The target is a pentapeptide repeat-containing protein from Paenibacillaceae.

Target sequence: MMTSPFVSSTPFLINNIEYIISKGRVIDLANKDVRLQLFSGINFTNRRIVFRRGGVAIRDLGAFRFDNILSSLRLRNVSTTDSVTLVLFSRINFQGSVRVFRGSQSVSNLGSFDNLTSSLILVGRNLTNSQIQQIQITGIPPRDILVIRQ

Starting binder: DEELKKLLKEFLEVEDPKIALGLLQKIRKIYKEKGLKEKLYDFELEDGKVRMNVSYDPKKDILDIDIVRIKEKDGNLEIDVSRIKLPSESELQ

Here is the predicted structure of the unmutated complex.
Amino acid sequence: MMTSPFVSSTPFLINNIEYIISKGRVIDLANKDVRLQLFSGINFTNRRIVFRRGGVAIRDLGAFRFDNILSSLRLRNVSTTDSVTLVLFSRINFQGSVRVFRGSQSVSNLGSFDNLTSSLILVGRNLTNSQIQQIQITGIPPRDILVIRQ
Amino acid sequence: DEELKKLLKEFLEVEDPKIALGLLQKIRKIYKEKGLKEKLYDFELEDGKVRMNVSYDPKKDILDIDIVRIKEKDGNLEIDVSRIKLPSESELQ
Repeated sequence: MMTSPFVSSTPFLINNIEYIISKGRVIDLANKDVRLQLFSGINFTNRRIVFRRGGVAIRDLGAFRFDNILSSLRLRNVSTTDSVTLVLFSRINFQGSVRVFRGSQSVSNLGSFDNLTSSLILVGRNLTNSQIQQIQITGIPPRDILVIRQ
Repeated sequence: DEELKKLLKEFLEVEDPKIALGLLQKIRKIYKEKGLKEKLYDFELEDGKVRMNVSYDPKKDILDIDIVRIKEKDGNLEIDVSRIKLPSESELQ
């Protein structure tokens, strides 16, 4: 009498609940496999910020004590290698000079943009230069990009 | 207000999807009954900080939750974002 046959969870309940929670978290398929590592030293050294997904914007890296220190980065979209955009801005709130990285890449030295980054946008799709310009004019990223408030 | 924060914390910690769905439906009911539309919630957990933006569309009966998780260890940060959309009650059937 210690065991009885188990019906695993009901098919309807599993599908409905896991679909809502998983789909709510992964409904943004473009961003689920985006990865970004930001490094404060060149050649992927020193202090690090890791983003596990895309669809994120930071208005002020100073909130993470990372303003004006970014020196190298690793940008990837594991599932769709070319479908990722990282935009770096030299001032807060998406202002100032702009540096755009499209597609999966490692940047061991930001060169003329070293230690200049104050805000950023990371998304698992293309952003055109016109769209980036519009973001600078309005201060508002597209709706599929979550602005982290600090 | 403290009831909502307690329910959201339980949602963050729950492992059982059936209980998680029940918590989301409870949160939506409170938003609907109190006429709430959007609120921010901050949590300090053992392994990091969590910020939740909860919004409710009374026209569509849709609850949206944006979650930002920030973990810090040895000066390094990990940032993870999640988006949850609870469809209307009619669509859950």

All structures and binding outcomes here are computed estimates, not measurements.

## Round 1

The binder edits are V68I, D80Y, S82Q and K85W. V68 touches target I148, D80 target R52 and R53, and S82 target R25; K85 has no steady partner. Should this variant bind worse than the starting baseline?

Result: Yes, it is predicted to bind worse. I68 adds target L146, but Y80 forfeits the salt bridge to target R53, Q82 and W85 only graze the target, and the binder shifts. Losing a charge beside arginines may contribute.

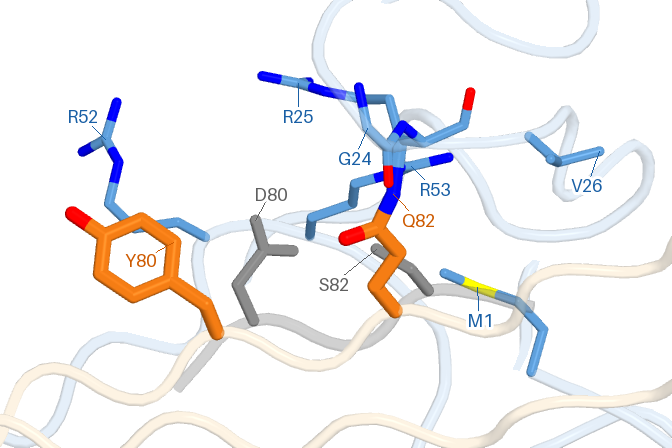
S82Q and D80Y near target R25, R52 and R53, with old side chains gray, new ones orange and target residues blue. Only one of the repeated predictions is pictured each time, with dashes for its possible hydrogen bonds; the text follows the consensus of the predictions, so the two can differ.

## Round 2

Next come L21E, V68I, K71V and L77I. L21 grazes target I17 and I20, V68 touches target I148, K71 lacks a partner, and L77 lies against target I49 and F64. Is affinity lost?

Result: No, predicted affinity rises, and this becomes the baseline. E21 forms a salt bridge with target K23, V71 meets target F6, and I68 adds target L146. I77 keeps leucine's contacts. The charge pair and extra nonpolar contact probably help, though no edit is isolated.

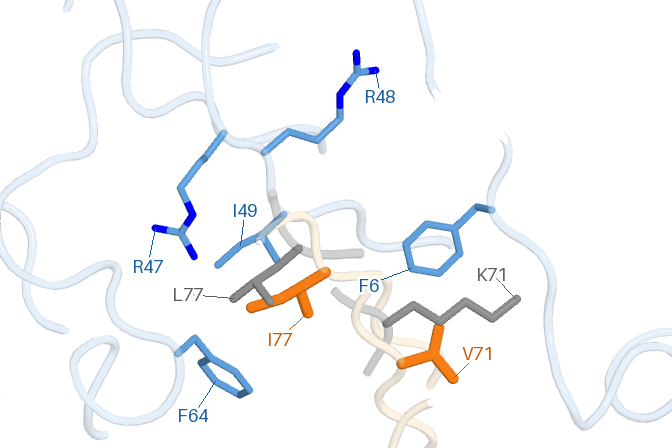
L77I and K71V with target F6, I49 and F64.

## Round 3

The edits are K18E, E78S and I79V. K18 touches target Y19, E78 target F6 and R52, and I79 target I49, F51, F64 and I148. Would adopting them improve the design?

Result: Yes, a predicted improvement, and all are kept. E18 hydrogen-bonds to target Y19. S78 gives up a salt bridge and V79 packs only against target F51, but binder V81 gains backbone pairing with target R52. Smaller side chains may let the strands settle together.

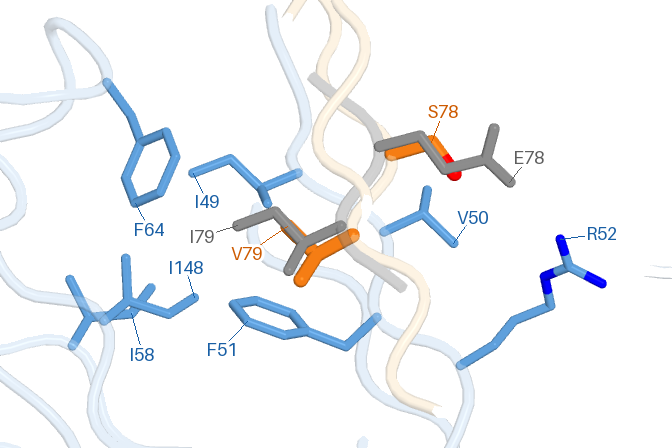
I79V and E78S beside target V50, F51 and R52.

## Round 4

This variant carries A20L, E21K, D66W and V81P. A20 touches target N16, E21 target I20 and K23, D66 target L146, and V81 target R52 and V56. Is binding stronger or weaker?

Result: Much weaker, as modelled. L20 reaches target I21 and W66 covers target D144 to L146, but the binder shifts. K21 cannot pair with target K23, and P81 lacks the amide hydrogen used in strand pairing; both are plausible costs.

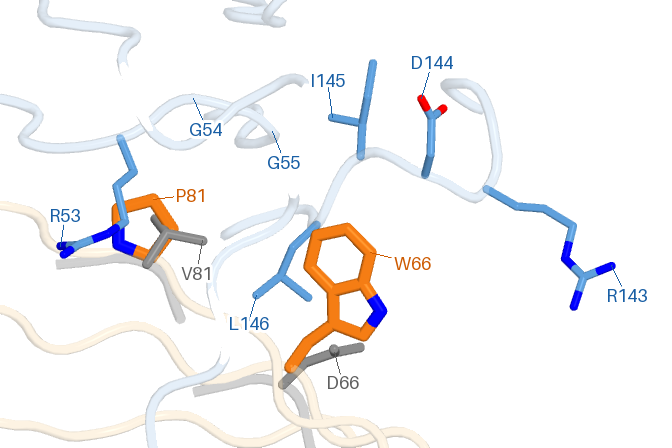
V81P and D66W near target R53, D144 and L146.

## Round 5

Here the edits are I77Y and D80Q. I77 rests on target I49 and F64, while D80 touches target I14 and pairs with target R52. How is recognition affected?

Result: Predicted recognition suffers greatly. Y77 keeps the same partners, Q80 trades the salt bridge for a hydrogen bond, and binder R69 releases target S8 and the T10 backbone. Lost charge or added bulk could be responsible.

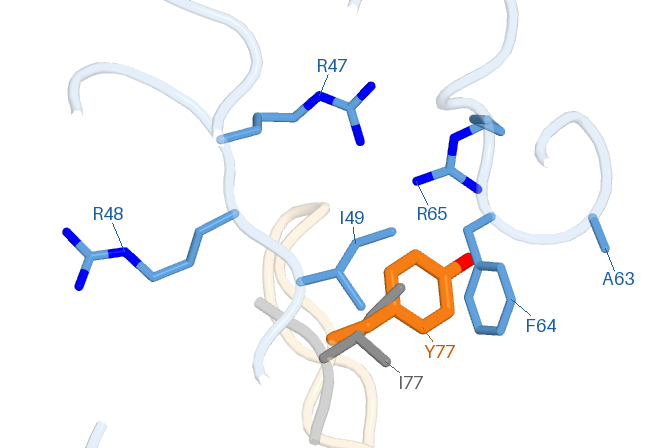
I77Y beside target R48, I49 and F64.

## Round 6

This round combines E21D, S78L, D80I and R83Q. E21, D80 and R83 form salt bridges with target K23, R52 and D28 respectively, and S78 grazes target V50. Should the variant bind worse than the baseline?

Result: Yes, far worse in prediction, with no reliable placement on the target. Shortening one charged side chain and neutralising others may strip away too much charge pairing.

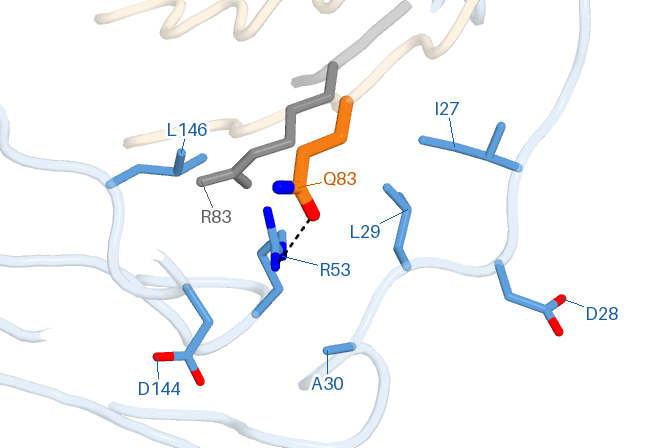
R83Q near target D28, D144 and L146.

## Round 7

The loop edits are E46P, P58E and K60E. E46 brushes target S9, while P58 and K60 have no steady partners. Does affinity drop?

Result: No, computed affinity increases, giving a new baseline. P46 sits against target S9 and binder I84 gains target I21, although binder E18 loses its hydrogen bond. Proline may steady the loop. The new glutamates make no lasting contacts, so any contribution from them is unexplained.

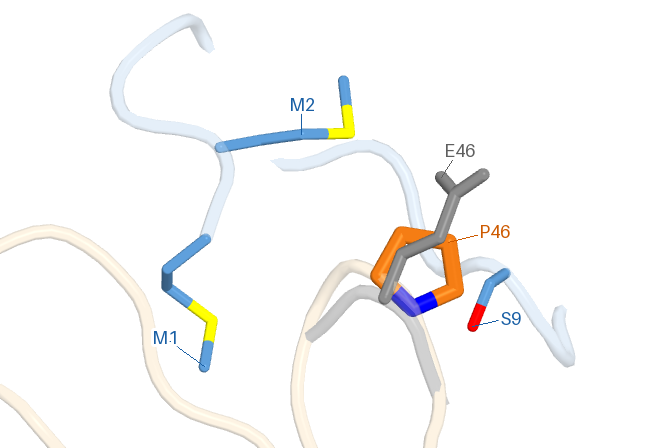
E46P near target M1, M2 and S9.

## Round 8

Now consider R51K and N76H. R51 hydrogen-bonds to the backbone of target R149, and N76 to that of target R48. Would switching be an improvement?

Result: Yes, the prediction improves, and both edits carry forward. H76 preserves asparagine's contacts, while K51 bonds to the backbone of target Q150. Binder L40 now packs against target R149 and binder D42 forms a salt bridge with it. The smaller lysine may make room for these, despite its like charge.

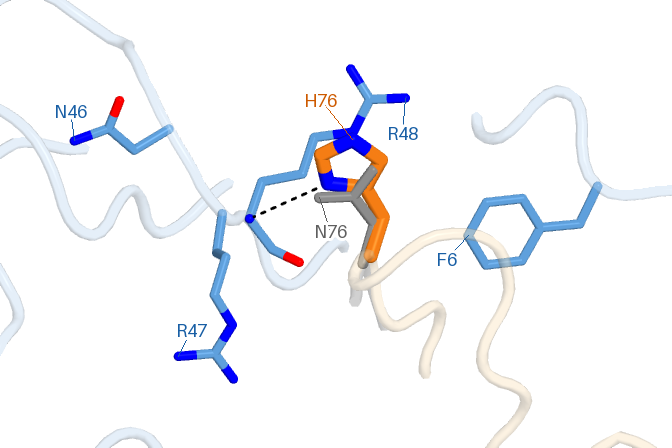
N76H beside target R47 and R48.

## Round 9

The edits are F11V, P17H and R69S. F11 touches target L13, P17 target N16 and Y19, and R69 target S8, T10 and I14. Stronger or weaker?

Result: Predicted binding is far weaker. H17 adds hydrogen bonds to target N15 and N16, but V11 loses target L13 and S69 merely brushes target T10. The shorter residues probably cannot replace the lost packing and arginine's hydrogen bonds.

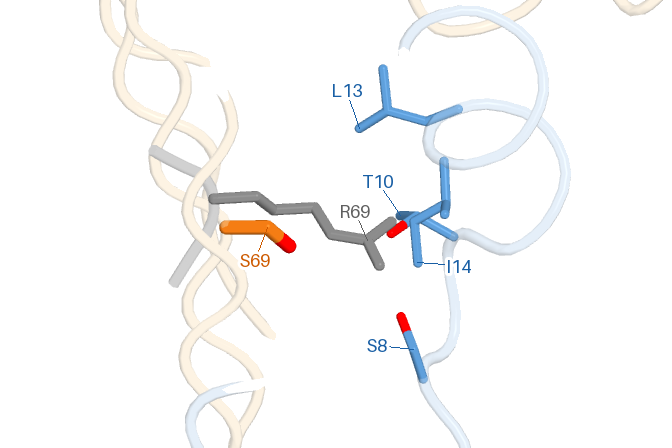
R69S with target S8, T10 and I14.

## Round 10

Next are E15Y, K73R, S78L and Q93K. E15 touches target F12, K73 and S78 target F6, and Q93 grazes target R25. What happens to recognition?

Result: It deteriorates sharply in the prediction. Y15 and R73 keep their partners, K93 has none, and L78 adds target V50 and R52. However, binder F11, P17 and E21 lose packing against the target's helical region. Added bulk may unsettle the fit, but the contacts do not single out a cause.

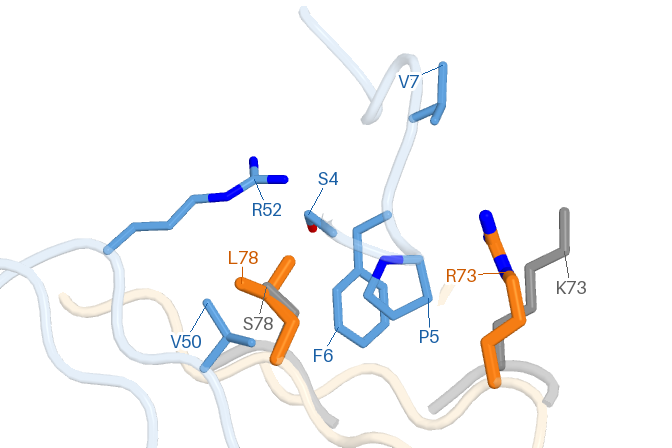
S78L and K73R near target F6, V50 and R52.

## Round 11

This variant has D47R and R83W. D47 hydrogen-bonds to target S9; R83 bonds to the backbone of target R143 and touches target L146. Should it bind worse than the baseline?

Result: Yes, it is expected to bind much worse. R47 lies against target S8 and W83 against target R53, without the old hydrogen bonds. Binder L45 and P46 also lose their target contacts, suggesting that D47 helps anchor their loop.

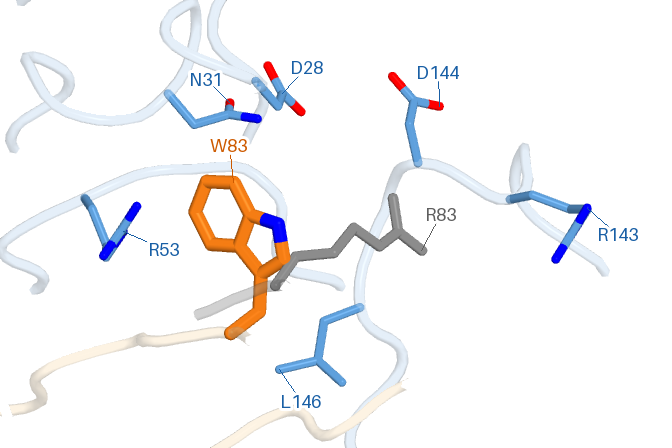
R83W near target R53, R143 and L146.

## Round 12

The edits are K51R, E72D and I77Q. K51 contacts target R149 and Q150, E72 pairs with target R65, and I77 touches target I49 and F64. Is affinity lost?

Result: Yes, modelled affinity falls. D72 appears too short for the salt bridge, and Q77 puts a polar group against nonpolar partners. With R51 restored, binder L40 and D42 lose target R149, mirroring round 8.

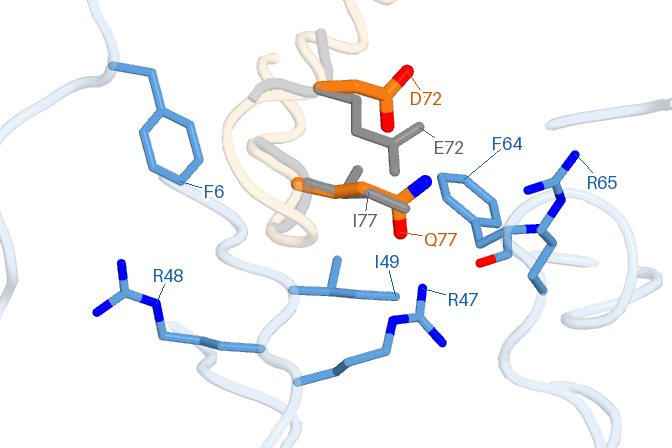
I77Q and E72D beside target I49, F64 and R65.

## Round 13

This round brings L12Y, V14L, M52E and R83V. L12 touches target L13, V14 bonds through its backbone to target N16, M52 grazes target R149, and R83 contacts target R143 and L146. Would this swap improve the design?

Result: No, it is a large predicted setback, with no dependable binding arrangement. Valine cannot supply arginine's side-chain hydrogen bond, but the other edits could also disturb the fold or interface.

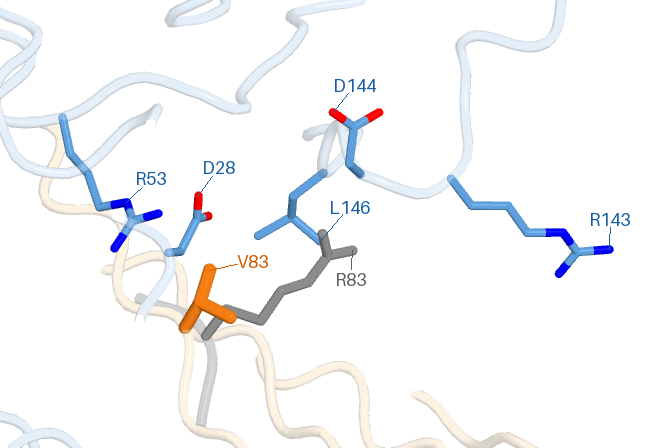
R83V near target R143, D144 and L146.

## Round 14

Here come E15R, L45M and V81A. E15 touches target F12, L45 target T10, and V81 target V56, while pairing with the backbone of target R52. Is binding stronger or weaker?

Result: Far weaker, by computation. R15 keeps its partner, but M45 only skims target S9, and A81 loses both backbone pairing and firm packing. Valine's branched, strand-favoring shape probably suits this position better.

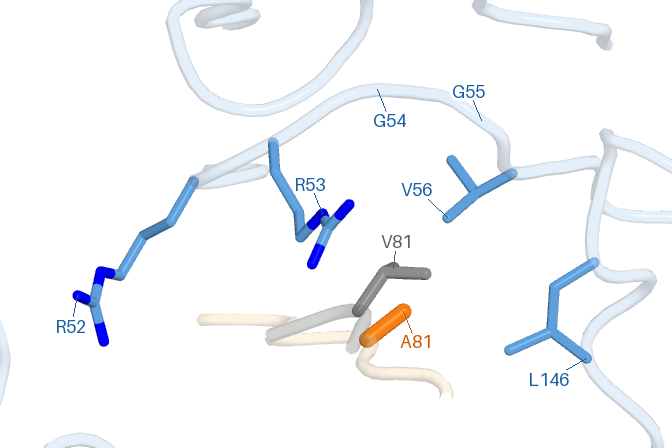
V81A beside target R52, V56 and L146.

## Round 15

The edits are E15K, P17A, I77L and V79N. E15 touches target F12, P17 target N16 and Y19, I77 target I49 and F64, and V79 target F51. How does recognition change?

Result: Predicted recognition suffers badly, and no convincing complex emerges. Leucine was accommodated at 77 in the starting binder, so polar N79 beside an aromatic ring is a likelier suspect, though untested alone.

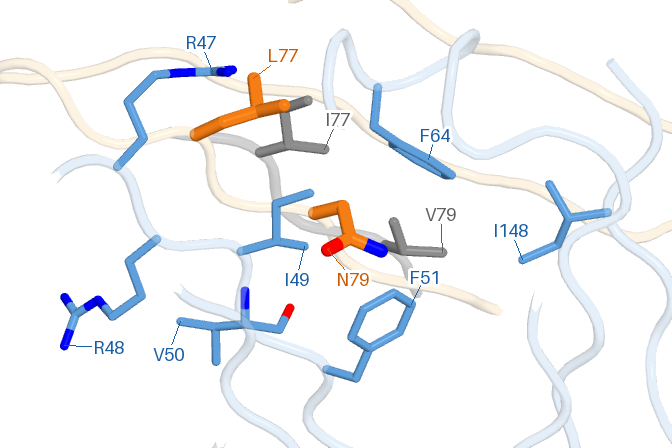
I77L and V79N with target I49, F51 and F64.

## What the target wants

The best design comes from round 8, retains the edits of rounds 2, 3 and 7, and is predicted to bind far better than the start.

Final binder: DEELKKLLKEFLEVEDPEIAEGLLQKIRKIYKEKGLKEKLYDFELPDGKVKMNVSYDEKEDILDIDIIRIVEKDGHISVDVSRIKLPSESELQ

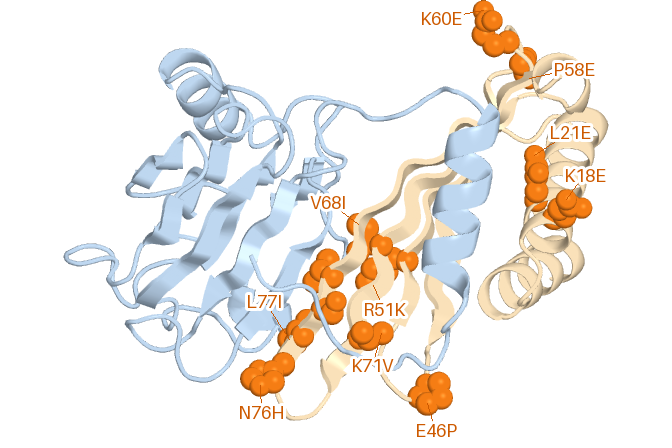
The whole final complex, with the target pale blue, the binder pale orange and changed side chains as orange spheres.

The predictions favor a binder strand pairing with target R48, V50 and R52. Compact, branched nonpolar residues suit it: binder I77, V79 and V81 meet target I49, F51, V56 and F64. Binder F11 and L12 cover target L13, and binder I68 meets target I148.

Around this core, they favor binder acids E21, D42, E72 and D80 facing target K23, R149, R65 and R52 respectively. Binder D47 and R69 supply hydrogen bonds to the target's S8 to T10 loop, while binder K51 and R83 reach its backbone near the C-terminus.

Since edits came in groups, the cautions are inferences. The predictions discourage shortening or neutralising those acids, replacing binder R69 or R83, putting leucine at 78, and introducing polar residues, proline or alanine into the strand's nonpolar positions.